The target was a bacterial gluconokinase.

Target sequence: MVMGVSGTGKTTVATELAARHGALFIEGDSLHPPANIAKMSAGIPLDDEDRWPWLEVLASLLAFHHDEEISSVLTCSALKRSYRDVLRGGLPQDSLFFVHLAAPFAVLRARMEARDHFMPASLLQSQFDALEPLGPDELGAVFDVSQPVEDVISQVLAAIGD

Starting minibinder sequence: GKRRQRKLVAVVYPIVKNAAEPHPQEKNYSPELKAAANAEDEKLVAKVGPIIDEFMASEDTLASIGTFMDKVTAEVVKNAAKQVAIYEEFLRQQ

This is the structural model for those sequences.
Amino acid sequence: MVMGVSGTGKTTVATELAARHGALFIEGDSLHPPANIAKMSAGIPLDDEDRWPWLEVLASLLAFHHDEEISSVLTCSALKRSYRDVLRGGLPQDSLFFVHLAAPFAVLRARMEARDHFMPASLLQSQFDALEPLGPDELGAVFDVSQPVEDVISQVLAAIGD
Amino acid sequence: GKRRQRKLVAVVYPIVKNAAEPHPQEKNYSPELKAAANAEDEKLVAKVGPIIDEFMASEDTLASIGTFMDKVTAEVVKNAAKQVAIYEEFLRQQ
């Protein structure tokens, strides 16, 4: 699972990890219901009730992959512990590794301002406010995306025992 | 085999169902917008059926599973873009 706030490069990192492992890649944001996409397009943060049907779908895919011994890399912001608990669902504690991509707010805001379709600072701030860091009992690690993507990927591979 | 393929189809059904869920404001759509929203959901269902049939006829491989998920996801994304555009038109009519 590749997680983090917007602008951390979740899709880029997840695509590269999947390619190197011969694993399936799933873009979790593609599976949002239309009402969620409309809300996000309007710059309005999703609440927990907006997320439950979406998180349940992602959890079902993860459970299927686990039960059928299929390797997969899935992207999801997964900012709150309660969301990560849904994604883990009935999986063994050690079966889902959270790759938390992180950078300081100012770094991500600057990167987004350099793009044609950057996110409003208020929406990025709301994601930082919502972020609950990985707990010590959660399998995963934090990776600094201020560095080149190739270095991030090398560190992730080392952490997952590749 | 066919058991794993059928399990994946069962997992995909909630994905399509969530994509076809009416927007909370759809009850307030004009008749034209409501018809457009329903037509897009019917297109989604009609497109996913052949994708499932093609998958069930294929060999059970990682490649065929990936292709199936990519095709389903692509149709879900197309539907979402259309439904968002319909909702944005609803807002303009307010």

Every structure and binding outcome described here is a computed prediction, with no affinity measurement behind it.

## Round 1: position 24

With p.Pro24Val in place, the binder was predicted to bind far worse than the starting design, which remained the running best. Pro24, in a binder loop, had only grazed target Ala35, and valine made no steady contact. Elsewhere, binder Ala19 and Ala80 gained packing on target Pro34 and Ile37, but binder Asn18 lost its hydrogen bond to the backbone of target Pro53, and binder Val77 left target Ser30. Proline restricts the backbone, so it may have held the loop in a shape that positioned other contacts.

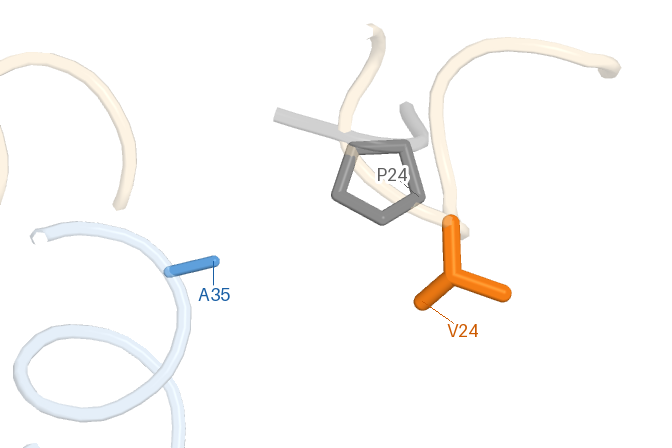
The p.Pro24Val change beside target Ala35, with the old side chain gray, the new one orange and target residues blue. Here and below, any dashes link polar atoms that lie close in one sampled model; a bond that most other predictions lack is treated as absent in the text.

## Round 2: positions 65 and 69

Against the running best, the p.Ile65Met/p.Met69Trp variant lost heavily on predicted affinity and was dropped. In the binder's third helix, Ile65 had brushed target Leu24 and Ile70, while Met69 had packed on target Leu61. The variant could not be placed reliably on the target, so its contacts were unknown. A rigid tryptophan ring may have been too bulky, but neither change was tested alone.

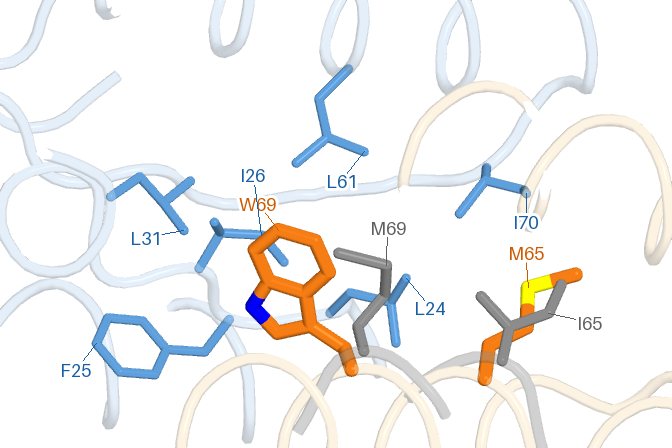
The p.Ile65Met/p.Met69Trp changes with target Leu24, Phe25, Ile26, Leu31, Leu61 and Ile70.

## Round 3: position 73

The p.Thr73Ile variant looked, in the modelling, like a better binder and became the running best. Thr73, in the third helix, had lightly touched target Ser30 and Leu31, whereas isoleucine packed on Leu31. Both residues are branched near the backbone, but isoleucine has a hydrocarbon arm in place of the hydroxyl, which plausibly suited the neighbouring leucine.

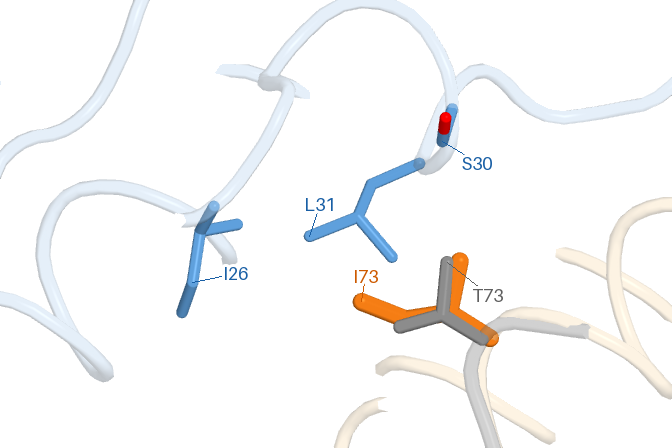
The p.Thr73Ile change with target Ile26, Ser30 and Leu31.

## Round 4: positions 18 and 62

Our model suggested that p.Asn18Gln/p.Leu62Ala greatly hindered recognition of the target, and the pair was discarded. In the first helix, Gln18 kept the hydrogen bond to the backbone of target Pro53 and added packing on that residue. In the third, shortening Leu62 to alanine left only a faint touch on target Leu24, a strand residue. Binder Arg4 also traded packing on target Ile70 for a hydrogen bond to the backbone of target Glu68. Lost hydrophobic contact at Leu24 was a plausible cause, though it was not isolated.

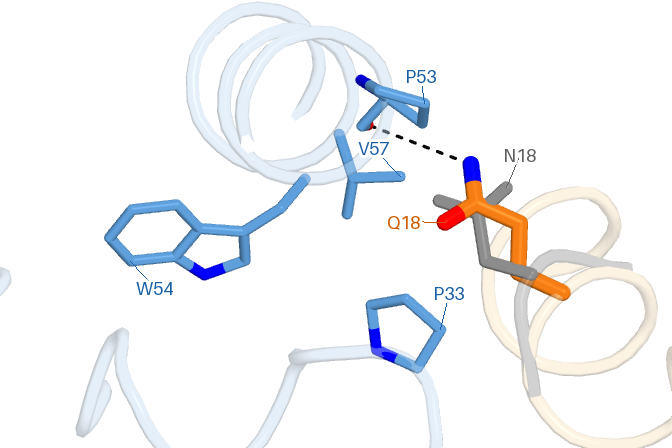
The p.Asn18Gln change with target Pro33, Pro53, Trp54 and Val57.

## Round 5: position 69

With p.Met69Ser in place, the binder was expected to bind much more weakly, so Met69 stayed. Methionine had packed on target Leu61, while the short, polar serine made no steady contact. New packing between binder Ile65 and target Ile70 did not make up the difference. Together with round 2, this suggested that the site suited a flexible, nonpolar side chain of moderate size.

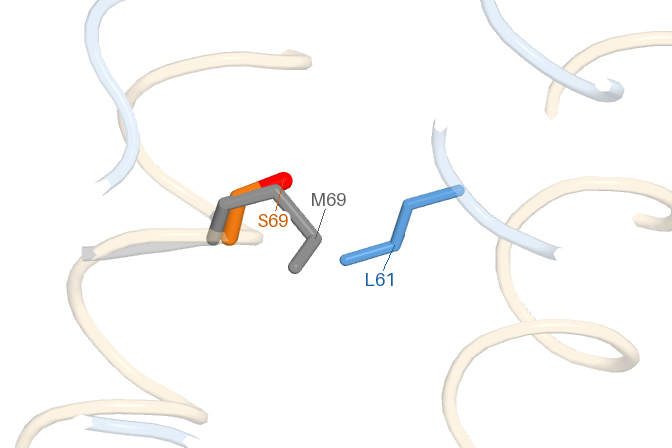
The p.Met69Ser change beside target Leu61.

## Round 6: positions 4 and 10

Against the running best, the p.Arg4Lys/p.Ala10Lys variant won on predicted affinity, and both changes were carried forward. Near the start of the first helix, Lys4 kept arginine's packing on target Phe64 and Glu68 but no longer reached target Ile70. Position 10 made no steady target contact as either alanine or lysine. The contacts therefore did not explain the gain.

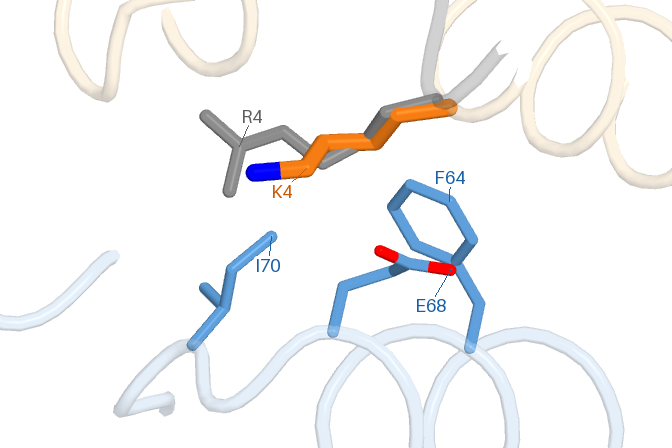
The p.Arg4Lys change with target Phe64, Glu68 and Ile70.

## Round 7: positions 4 and 19

The p.Lys4His/p.Ala19Val variant looked like a far worse binder in the prediction and was set aside. His4 packed on target Glu68 and hydrogen-bonded to it, but lost target Phe64. Val19, like alanine, only skimmed target Pro34. Between them, binder Val11 exchanged target Ser60 for Phe64, and binder Asn18 gained target Val57, while binder Ile15 lost both Val57 and target Leu31. Either change might have shifted the first helix and loosened its hydrophobic packing.

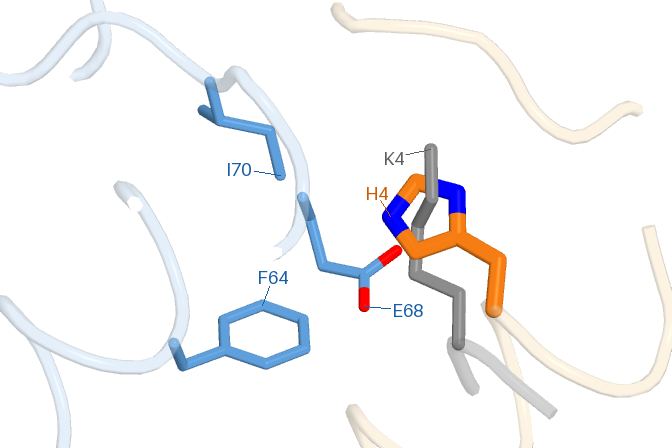
The p.Lys4His change with target Phe64, Glu68 and Ile70.

## Round 8: position 4

Our model suggested that p.Lys4Arg had little effect on recognition, and Lys4 was retained. Arginine packed on target Phe64 and Glu68 and regained Ile70. Either long, positive side chain seemed able to lie against the aromatic ring and the acidic residue. Because this reversal cost nothing evident, it pointed to binder Lys10 as the likelier source of the gain in round 6.

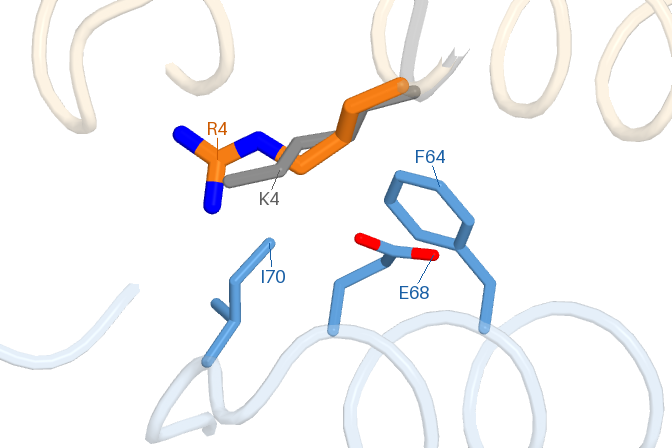
The p.Lys4Arg change with target Phe64, Glu68 and Ile70.

## Round 9: position 83

With p.Gln83Ala in place, the binder was predicted to bind far less well, and the change was dropped. Alanine, in the third helix, still packed on target Pro34 as glutamine had. The contact that disappeared lay elsewhere: the hydrogen bond from binder Asn18 to the backbone of target Pro53. Glutamine may have helped seat the binder as a whole, but the local contacts did not account for so large a loss.

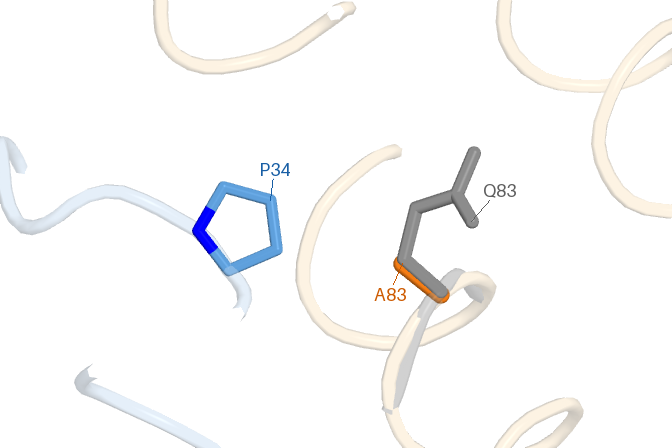
The p.Gln83Ala change beside target Pro34.

## Round 10: positions 14 and 18

Against the running best, the p.Pro14Lys/p.Asn18Leu variant came out ahead on predicted affinity and took its place. Pro14 had just grazed target Val57, whereas Lys14 formed a hydrogen bond to target Ser60. Leu18 gave up asparagine's backbone hydrogen bond and packed on target Pro33, Pro53, Trp54 and Val57, a nonpolar cluster well suited to leucine. Removing a proline may also have steadied the first helix. The two changes came together, so neither could take the credit alone.

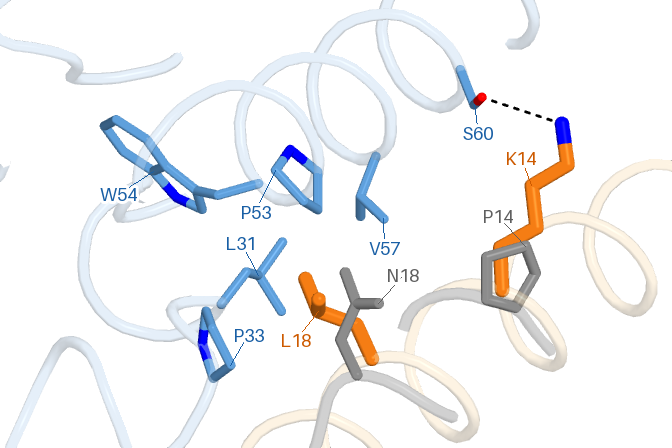
The p.Pro14Lys/p.Asn18Leu changes with target Leu31, Pro33, Pro53, Trp54, Val57 and Ser60.

## Round 11: positions 8 and 23

The p.Leu8Val/p.His23Tyr variant was modelled as a much worse binder than the running best and was not kept. Val8 still packed on target Phe64. In the loop, Tyr23 extended histidine's contact with target Ala35 to Pro34 and Ala38 as well, so the contacts alone offered no explanation. Valine is shorter than leucine and less comfortable in a helix, and tyrosine may have crowded the loop. Either could have contributed.

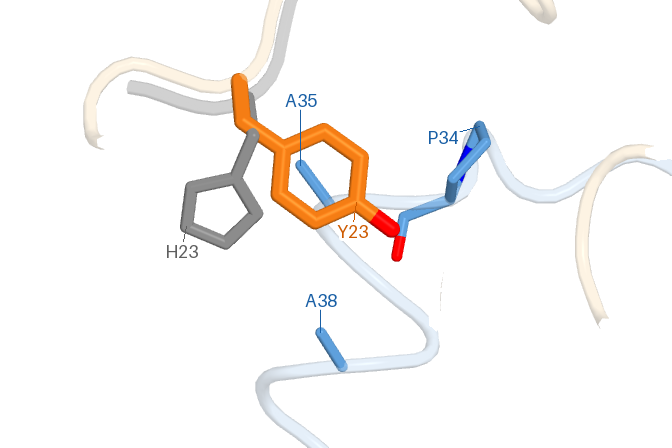
The p.His23Tyr change with target Pro34, Ala35 and Ala38.

## Round 12: position 77

Our model suggested that p.Val77Thr left recognition about the same, and Val77 stayed. Valine, in the third helix, had packed on target Ser30, which threonine touched only lightly. The two side chains have nearly the same shape, and a hydroxyl was probably tolerable beside a polar serine.

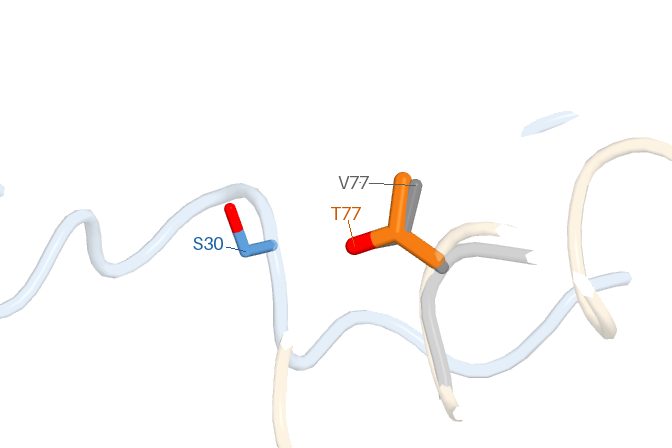
The p.Val77Thr change beside target Ser30.

## Round 13: position 4

With p.Lys4Arg in place, now on the design carrying Lys14 and Leu18, the binder was expected to bind about equally well. Lys4 was kept. Arginine again added target Ile70 to the contacts with Phe64 and Glu68, and again the extra reach seemed to bring no benefit.

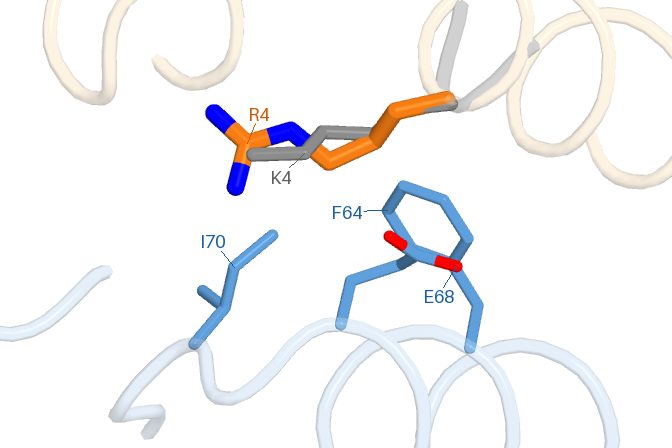
The p.Lys4Arg change with target Phe64, Glu68 and Ile70.

## Round 14: positions 45 and 73

Against the running best, the p.Val45Lys/p.Ile73Thr variant roughly tied on predicted affinity and was not adopted. Position 45, in the second helix, made no steady target contact with either residue. By this stage Ile73 only brushed target Ile26, Ser30 and Leu31, and threonine brushed the last two. The isoleucine advantage from round 3 may have faded as the interface changed, or Lys45 may have offset its loss.

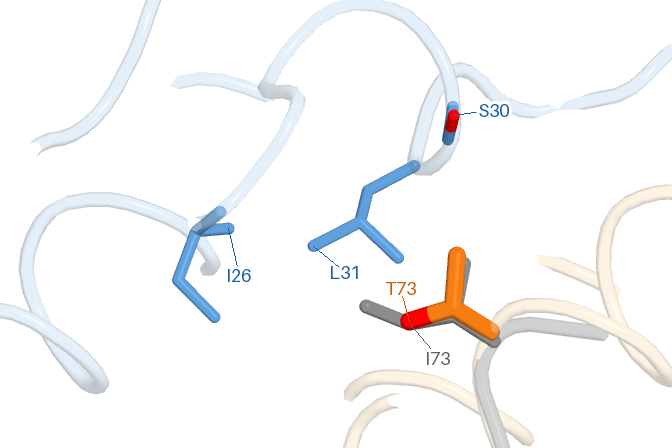
The p.Ile73Thr change with target Ile26, Ser30 and Leu31.

## Round 15: positions 65 and 73

The p.Ile65Ala/p.Ile73Phe variant looked like a far weaker binder in the model and was discarded. Ala65 lost isoleucine's light contacts with target Leu24 and Ile70. Phe73 packed on target Ile26 and Leu31, and binder Lys4 gained target Ile70. The ring may have been too large, or trimming Ile65 may have removed support for the third helix. The paired changes could not distinguish these possibilities.

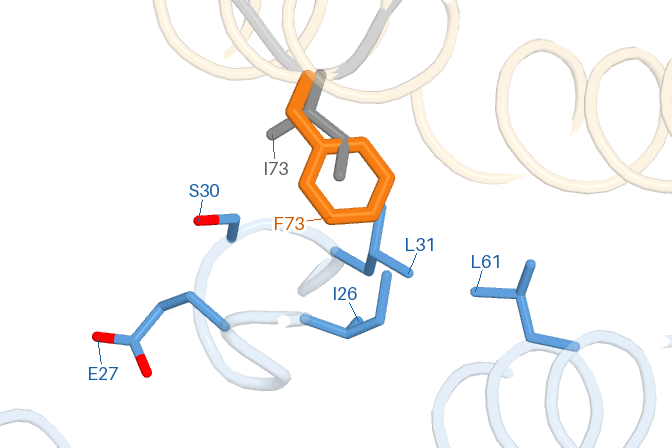
The p.Ile73Phe change with target Ile26, Glu27, Ser30, Leu31 and Leu61.

## Round 16: positions 4 and 31

Our model suggested that p.Lys4Arg/p.Pro31Glu made little difference to recognition, so the running best stood. Arg4 once more reached target Ile70 alongside Phe64 and Glu68. Binder position 31, in the second helix, made no steady target contact as proline or glutamate. Binder Met69 lost its packing on target Leu61 without evident cost, hinting that the serine in round 5 had disturbed more than that one contact.

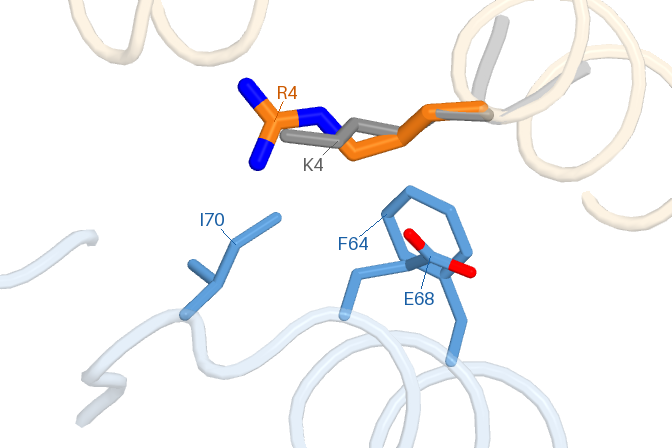
The p.Lys4Arg change with target Phe64, Glu68 and Ile70.

## Round 17: position 80

With p.Ala80Met in place, the binder was predicted to bind worse, and Ala80 stayed. Alanine, in the third helix, had lightly touched target Pro34 and Ile37. Methionine packed on target His32, Pro33 and Pro34, while binder Met69 lost target Leu61. That loss had been tolerated in round 16, so the likelier explanation was that the longer side chain crowded a close approach between the proteins.

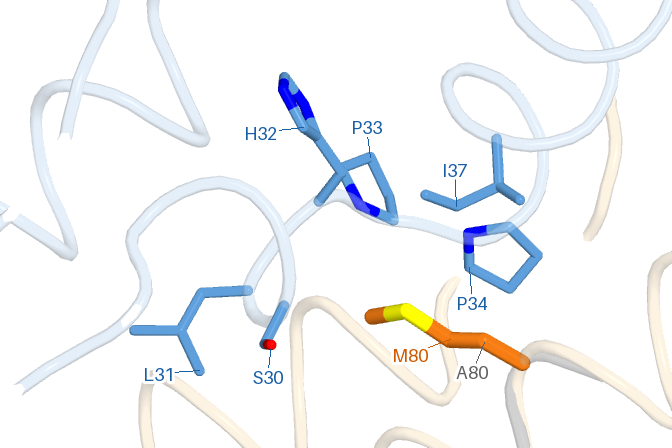
The p.Ala80Met change with target Ser30, Leu31, His32, Pro33, Pro34 and Ile37.

## The final design and what the target favored

The overall best was the design from round 10, carrying p.Arg4Lys/p.Ala10Lys/p.Pro14Lys/p.Asn18Leu/p.Thr73Ile. It was predicted to bind far better than the starting design, with a confidently modelled interface.

Final sequence: GKRKQRKLVKVVYKIVKLAAEPHPQEKNYSPELKAAANAEDEKLVAKVGPIIDEFMASEDTLASIGTFMDKVIAEVVKNAAKQVAIYEEFLRQQ

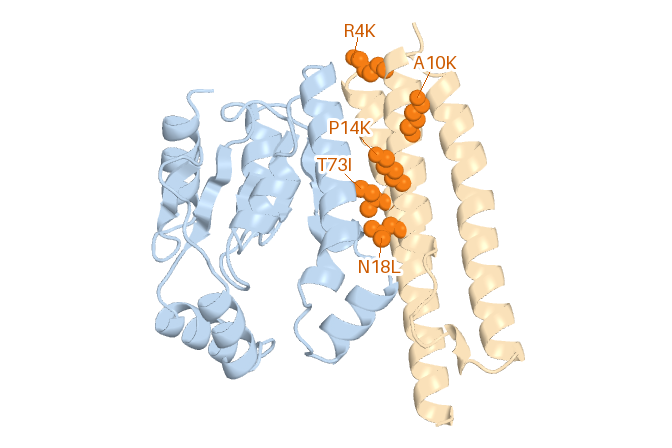
The whole final complex, with the target pale blue, the binder pale orange and side chains that differ from the start as orange spheres.

The predictions favored a largely nonpolar interface carried by the binder's first and third helices. On the first, position 4 suited lysine or arginine against target Phe64 and Glu68. Binder Lys7 formed a salt bridge with Glu68 and joined binder Leu8 on Phe64. Binder Val11 and Ile15 covered target Ser60, Leu61, Leu31 and Val57. Lysine at 14, bonding to Ser60, was favored together with leucine at 18, against the cluster around target Trp54. Lysine at 10 appeared helpful without touching the target.

On the third helix, the predictions favored medium-sized hydrophobic residues at 62, 65 and 69, facing target Leu24, Ile70 and Leu61. Isoleucine or threonine served at 73, and valine or threonine at 77. Near target Pro34, a small residue at 80 and glutamine at 83 were preferred. Binder Val84 and Tyr87, never varied, packed around target Ala38, and binder His23 rested on target Ala35.

The changes to avoid were replacing binder Pro24 with valine, shrinking Met69 or Gln83, and enlarging Ala80. Variants that trimmed Leu8, Leu62 or Ile65, put histidine at 4, or added larger aromatic rings at 23, 69 or 73 also fared poorly, though each carried a second change. Extra contacts alone were no assurance of better predicted binding.